The starting design was an antibody Fv that sat against a largely helical, acidic face of SUS1, a transcription and mRNA export factor from Tremellomycetes.

Target: MSQTTTPDEATLNAIRQRLMETGDWERIQKLLRAHLEESGWVDDLKDLAKERARAQEMPNLEALVKEISENAAGMVNESVRRDVTVEIESVLDREVDQA

Starting design: VH: EVQLVESGGGLVQPGGSLRLSCAASEFTISDYSMSWVRQAPGKGLEWVSVIYIGGTTYYADSVKGRFTISRDSSKNTLYLQMNSLRAEDTAVYYCARLGKYYSFDYWGQGTLVTVSS VL: DIQMTQPPSPLFASVGDRVTITCRASQSISNRLAWYQQKPGKAPKLLIYKASTLDSGVPSRFSGSGSETEFTLTISSLQPDDFATYYCQQSYTTPTTFGQGTKVEIK

All structures and outcomes here were predicted computationally, and none was tested by experiment. Numbering is sequential along each chain, and residues not marked heavy or light belong to the target.

Heavy Tyr101 and heavy Tyr102, in CDR-H3, bonded backbone to backbone with Glu38, which heavy Ser33 also held. CDR-H2 lay across Leu31, Ala34, His35 and Asp83. Heavy Lys100, light Arg32 and light Lys50 formed salt bridges with Asp43, Asp44 and Asp47, respectively. Each mutant was compared with the best design so far, called the parent.

The first mutant was heavy Ser33Thr + light Thr94Glu. The serine had hydrogen-bonded to Glu38, while light Thr94 had no lasting contact. The mutant ranked better and became the parent. Heavy Thr33 kept the bonds to Glu38, and light Glu94 formed a salt bridge with Arg82. That new charge pair was the likelier cause, although neither swap was tested alone.

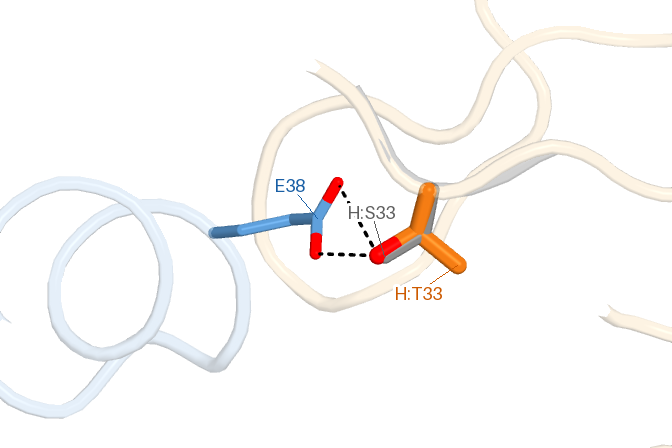
Heavy Ser33Thr beside Glu38, with the old side chain gray, the new one orange and target residues blue. Dashes in these pictures mark polar contacts in a single prediction; a bond that most other predictions lack is treated as absent in the text.

Heavy Tyr101Asn + light Arg32Ala replaced a ring lying over Gly40, Asp43 and Asp44 and an arginine bonded to Ser39 and Asp44. By the model, this mutant was far less likely to bind. It could not be placed reliably, perhaps because both side chains holding Asp44 were gone.

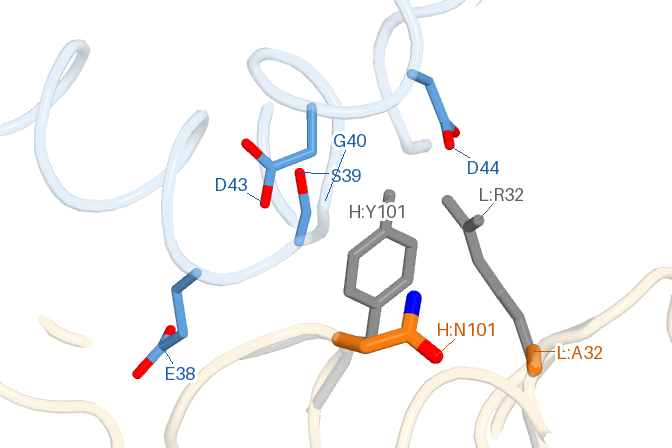
Heavy Tyr101Asn + light Arg32Ala, overlaid on the parent's pose near Gly40, Asp43 and Asp44.

In heavy Tyr102Asp + light Arg32Gly, the same arginine was exchanged along with a tyrosine that touched Glu38, Ser39 and Ser79. The result ranked far lower. The antibody adopted a different pose, with heavy Asp102 against Arg27 and paired with Lys30, and light Gly32 out of steady contact. An acid probably suited the original site beside Glu38 poorly.

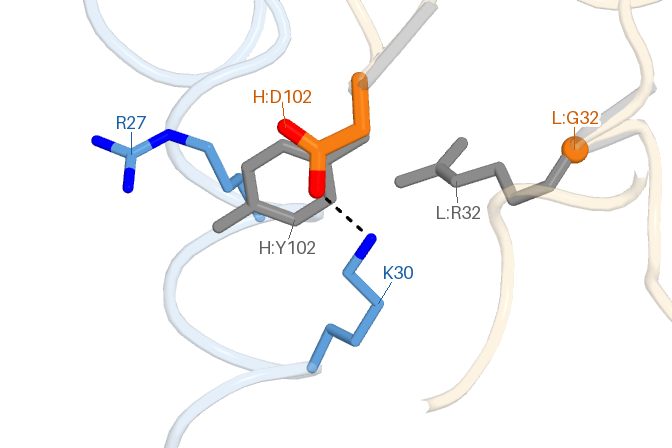
Heavy Tyr102Asp + light Arg32Gly near Arg27 and Lys30, with the parent overlaid on the mutant's pose.

Heavy Ile53Met + light Lys50Gly altered an isoleucine resting on Leu31, Ala34 and His35 and the lysine paired with Asp47. The ranking was essentially unchanged, and the parent stayed. Heavy Met53 traded Leu31 for Glu38, the Asp47 bridge disappeared, and heavy Tyr101 lost some contacts. The bridge thus appeared dispensable, unless the methionine compensated for it.

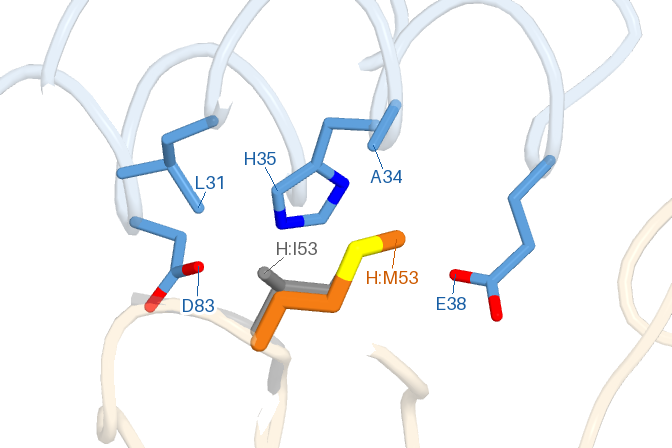
Heavy Ile53Met among Leu31, Ala34, His35 and Glu38.

Next came heavy Leu98Ala + heavy Tyr101Gly. The leucine had only grazed Glu38, whereas the tyrosine covered Gly40, Asp43 and Asp44. The pair was predicted to impair binding severely. Heavy Gly101 kept its backbone bond to Glu38, but heavy Tyr102 lost its own. Removing the ring probably cost packing and loosened the loop.

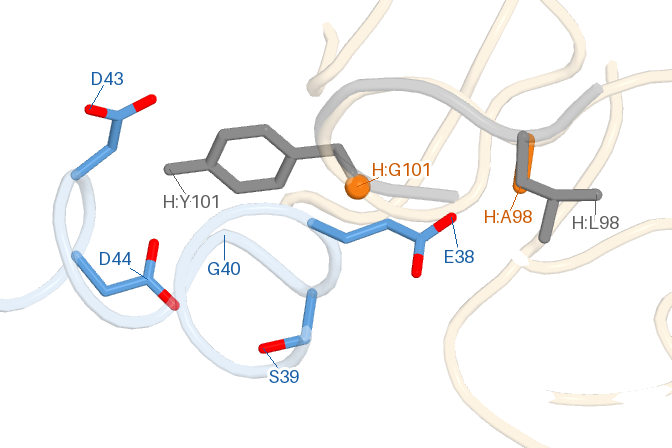
Heavy Leu98Ala + heavy Tyr101Gly with Glu38, Gly40, Asp43 and Asp44.

Heavy Gly54His + heavy Thr56Lys changed residues that both hydrogen-bonded to Asp83, the threonine also touching Val86. This mutant ranked far worse and had no dependable pose. Although lysine could complement the acid, this closely fitted turn may not have kept its shape with the larger residues.

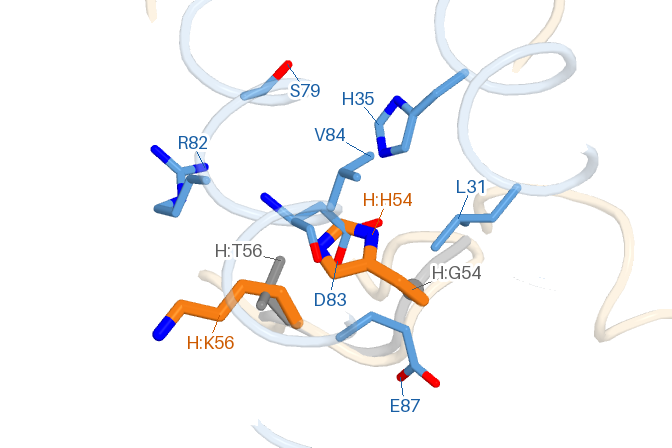
Heavy Gly54His + heavy Thr56Lys, overlaid on the parent's pose near Leu31, Asp83 and Glu87.

Heavy Tyr52Trp + heavy Tyr101Gln exchanged the ring against His35, Ser79 and Asp83 and the ring over Gly40, Asp43 and Asp44. The model judged binding much less likely and settled on no clear placement. Loss of the CDR-H3 ring was a plausible cause, though the tryptophan's part could not be separated.

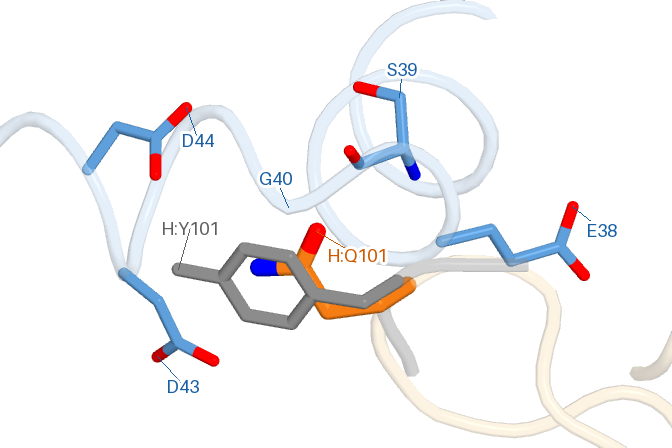
Heavy Tyr101Gln beside Glu38, Gly40, Asp43 and Asp44.

In heavy Ile53Tyr + light Tyr92Ser, the original residues had lain against Leu31, Ala34 and His35 and brushed Asn77, respectively. The mutant ranked lower. Heavy Tyr53 retained Leu31 and Ala34 but not His35, heavy Thr56 lost its packing against Asp83, and light Ser92 still skimmed Asn77. The bulky ring may have nudged CDR-H2 out of place.

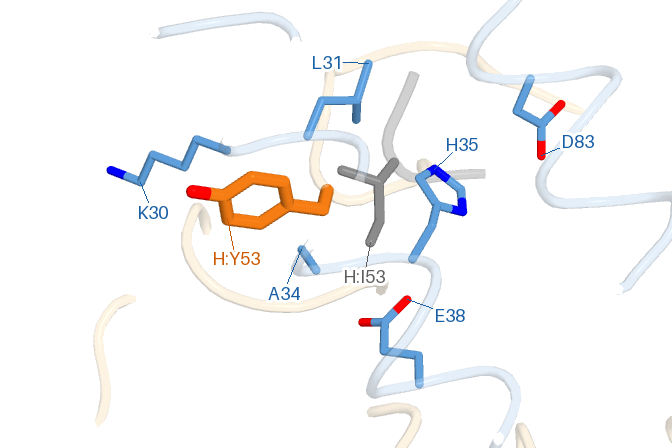
Heavy Ile53Tyr with Leu31, Ala34, His35 and Asp83.

Heavy Gly54Ser + light Arg32Lys involved the glycine whose backbone bonded to Asp83 and the arginine that held Ser39 and Asp44. A large loss of binding was predicted, with no reliable pose. Even these modest swaps may have removed something specific, such as glycine's backbone freedom or arginine's branched hydrogen bonding.

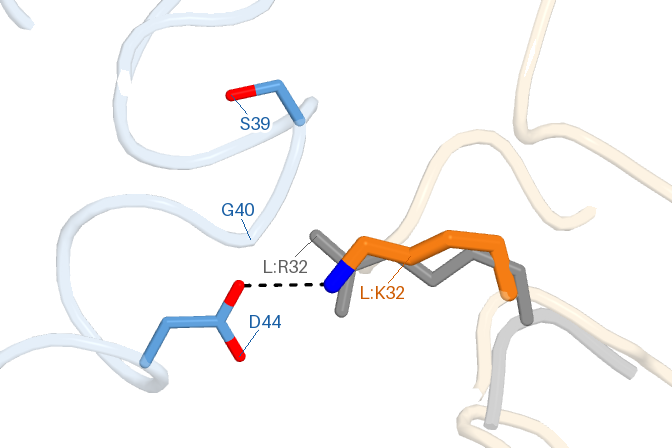
Light Arg32Lys near Ser39, Gly40 and Asp44.

Heavy Thr33Ser + heavy Thr56Ser trimmed a methyl group from each of two threonines, the first bonded to Glu38 and the second contacting Asp83 and Val86. The mutant ranked higher and was carried forward, restoring the starting residue at heavy 33. Both serines kept those contacts, while heavy Ile53 reached Glu38 and heavy Tyr102 engaged His35. The smaller side chains may have let the loops seat more closely.

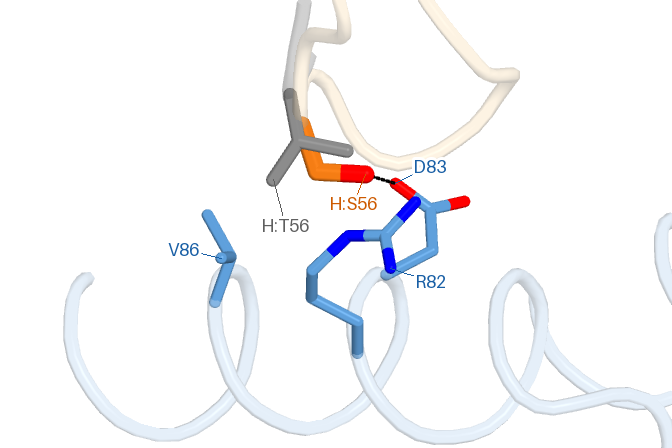
Heavy Thr56Ser beside Arg82, Asp83 and Val86.

Heavy Tyr102Asp + light Tyr92Glu replaced one tyrosine that contacted His35, Glu38, Ser39 and Ser79 and another that just reached Asn77. It ranked far worse than the new parent, and its placement was uncertain. Losing the heavy-chain ring while adding negative charge near an acidic surface probably accounted for this.

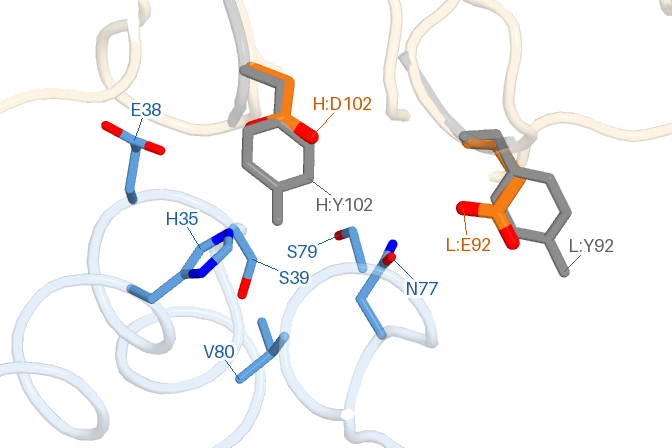
Heavy Tyr102Asp + light Tyr92Glu, overlaid on the parent's pose near His35, Glu38, Asn77 and Ser79.

With heavy Gly54Asp + light Pro95Arg, the swaps fell on the glycine bonded to Asp83 and a proline without stable target contact. Binding became far less likely, by the model, and no trustworthy pose emerged. Repulsion from Asp83 was one possible reason, and altered loop shapes after the loss of glycine and proline were another.

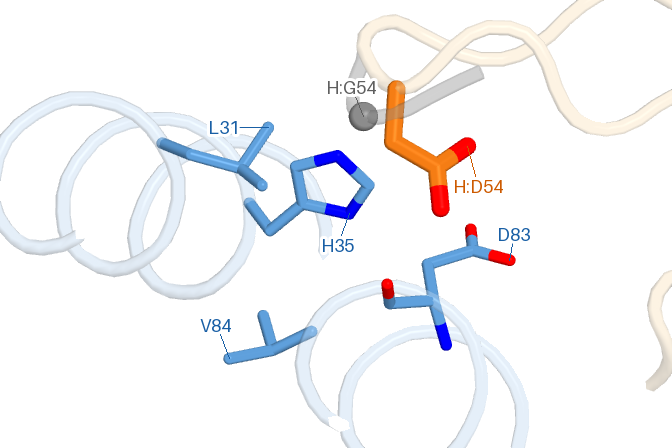
Heavy Gly54Asp among Leu31, His35, Asp83 and Val84.

Heavy Tyr52Leu + heavy Ile53Leu changed neighbors that together covered Leu31, Ala34, His35, Glu38, Ser79 and Asp83. The mutant ranked much lower. The leucines reached only Ala34, His35 and Asp83, and heavy Tyr102 let go of His35. Since the side chains remained hydrophobic, a poorer match in shape seemed the likely reason.

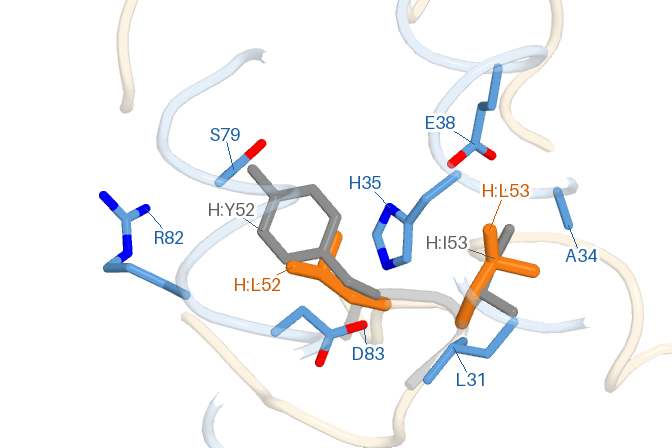
Heavy Tyr52Leu + heavy Ile53Leu with Leu31, Ala34, His35, Ser79 and Asp83.

Heavy Gly54Tyr + heavy Tyr101Lys replaced the glycine at Asp83 and the ring over Gly40, Asp43 and Asp44. Together they were predicted to impair binding greatly. Heavy Tyr54 nevertheless made broad contact, including with Ile28, Leu31, Leu32 and Val84, and heavy Lys101 paired with Asp44, while heavy Lys100 lost its bridge to Asp43. The added contacts apparently could not offset the loss of the glycine, the ring or both.

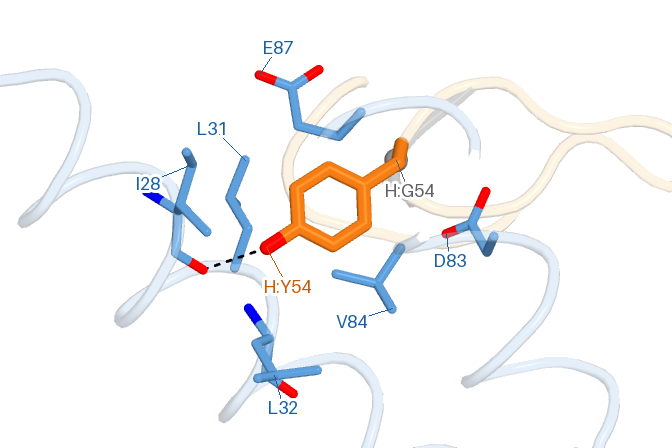
Heavy Gly54Tyr among Ile28, Leu31, Leu32, Asp83, Val84 and Glu87.

In heavy Tyr52Ser + heavy Ser56Pro, the tyrosine had leaned on His35, Ser79 and Asp83, and the serine had bonded to Asp83 and touched Val86. This pair was predicted to improve binding, and the mutant became the parent. Heavy Ser52 now hydrogen-bonded to Asp83, with heavy Pro56 resting against the same residue. Heavy Ile53 gained a backbone bond to His35 and heavy Tyr58 engaged Arg82, although heavy Ser33 and heavy Gly54 lost their backbone bonds to the target. Proline may have stiffened the turn while the new serine took over as a donor to Asp83.

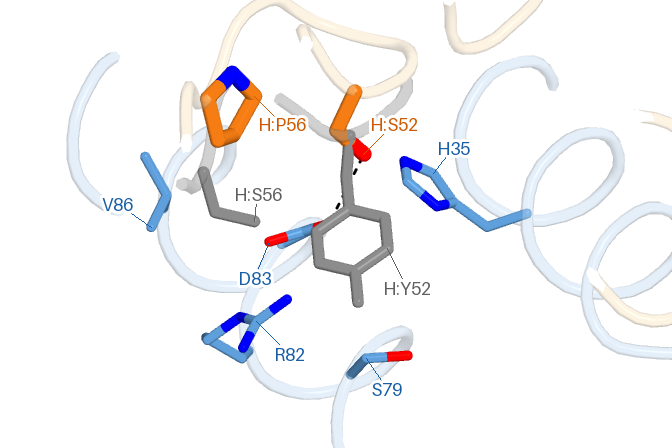
Heavy Tyr52Ser + heavy Ser56Pro near His35, Ser79, Arg82, Asp83 and Val86.

Heavy Tyr32His + heavy Ser52Arg exchanged a tyrosine with no persistent contact and the serine bonded to Asp83. The mutant ranked about level with the parent, which was retained. Heavy His32 grazed Glu38, and heavy Arg52 formed salt bridges with Glu38 and Asp83 but lay close to Arg82. That repulsion may have cancelled the benefit.

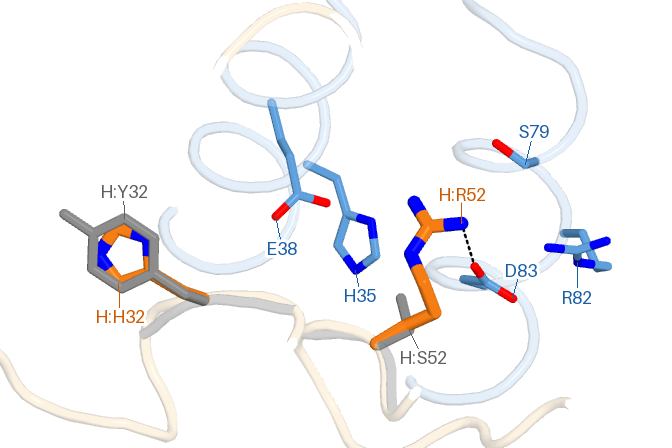
Heavy Tyr32His + heavy Ser52Arg with His35, Glu38, Arg82 and Asp83.

Heavy Tyr101Thr + heavy Tyr102Thr removed the adjacent CDR-H3 rings, which had touched Glu38 through Gly40, Asp43, Asp44 and Ser79. It ranked worse. Both threonines kept the backbone bonds to Glu38 but none of the other contacts, suggesting that backbone pairing located the loop and the rings added to its hold.

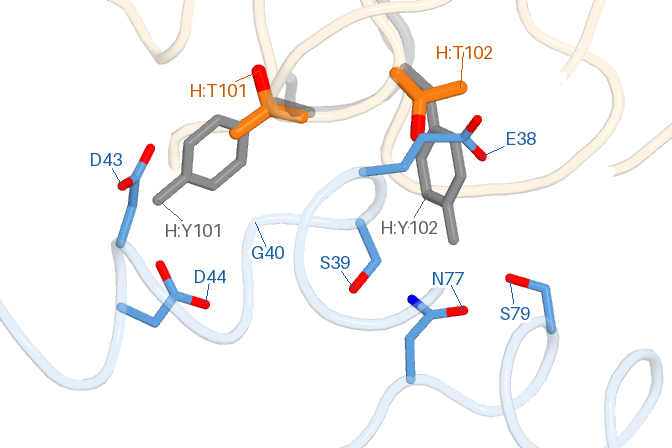
Heavy Tyr101Thr + heavy Tyr102Thr beside Glu38, Gly40, Asp44 and Ser79.

Heavy Ser52Asn + heavy Gly54Asp altered the serine bonded to Asp83 and a glycine that now only brushed Leu31 and Glu87. The model rated this mutant far less likely to bind. Heavy Asn52 kept the hydrogen bond, and heavy Asp54 contacted Leu31 and His35 but sat near Asp83. Heavy Ile53 lost His35 and heavy Pro56 lost Asp83, consistent with like charges or the missing glycine disturbing the turn.

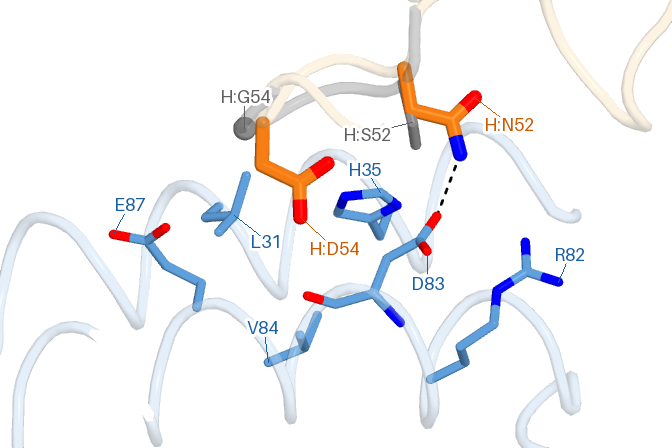
Heavy Ser52Asn + heavy Gly54Asp near Leu31, His35, Asp83 and Glu87.

The best design overall differed from the start by heavy Tyr52Ser + heavy Thr56Pro + light Thr94Glu. It ranked far better than the start, and its interface was predicted with confidence.

Final design: VH: EVQLVESGGGLVQPGGSLRLSCAASEFTISDYSMSWVRQAPGKGLEWVSVISIGGPTYYADSVKGRFTISRDSSKNTLYLQMNSLRAEDTAVYYCARLGKYYSFDYWGQGTLVTVSS VL: DIQMTQPPSPLFASVGDRVTITCRASQSISNRLAWYQQKPGKAPKLLIYKASTLDSGVPSRFSGSGSETEFTLTISSLQPDDFATYYCQQSYTEPTTFGQGTKVEIK

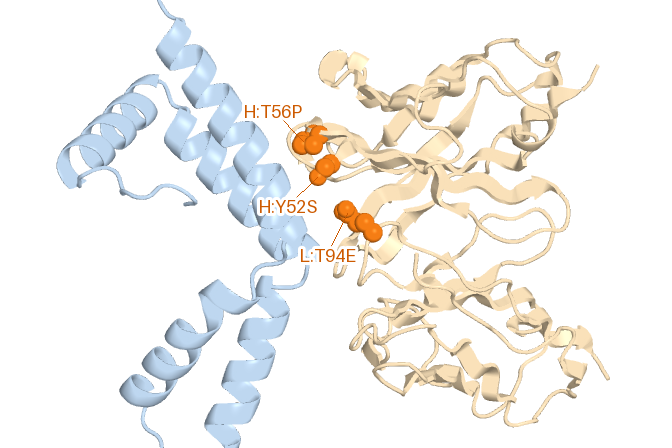
The whole final complex, with the target pale blue, the binder pale orange and side chains that differ from the start as orange spheres.

Because swaps always came in pairs, the preferences at single positions remained inferences. The predictions favored tyrosines at heavy 101 and 102, pairing their backbones with Glu38 and spreading their rings over the nearby surface. In CDR-H2 they favored isoleucine at heavy 53 against Leu31, Ala34 and His35, glycine at heavy 54, and serine at heavy 52 together with proline at heavy 56 around Asp83, supported by heavy Tyr58. A small hydroxyl residue at heavy 33 suited Glu38. The preferred charges matched their local partners: basic at heavy 100 and light 32 for Asp43 and Asp44, and acidic at light 94 for Arg82, with light Lys50 seemingly less important. The predictions weighed against removing either of those CDR-H3 rings, placing acids beside Glu38 or Asp83, and replacing heavy Gly54, even when the replacement made more contacts.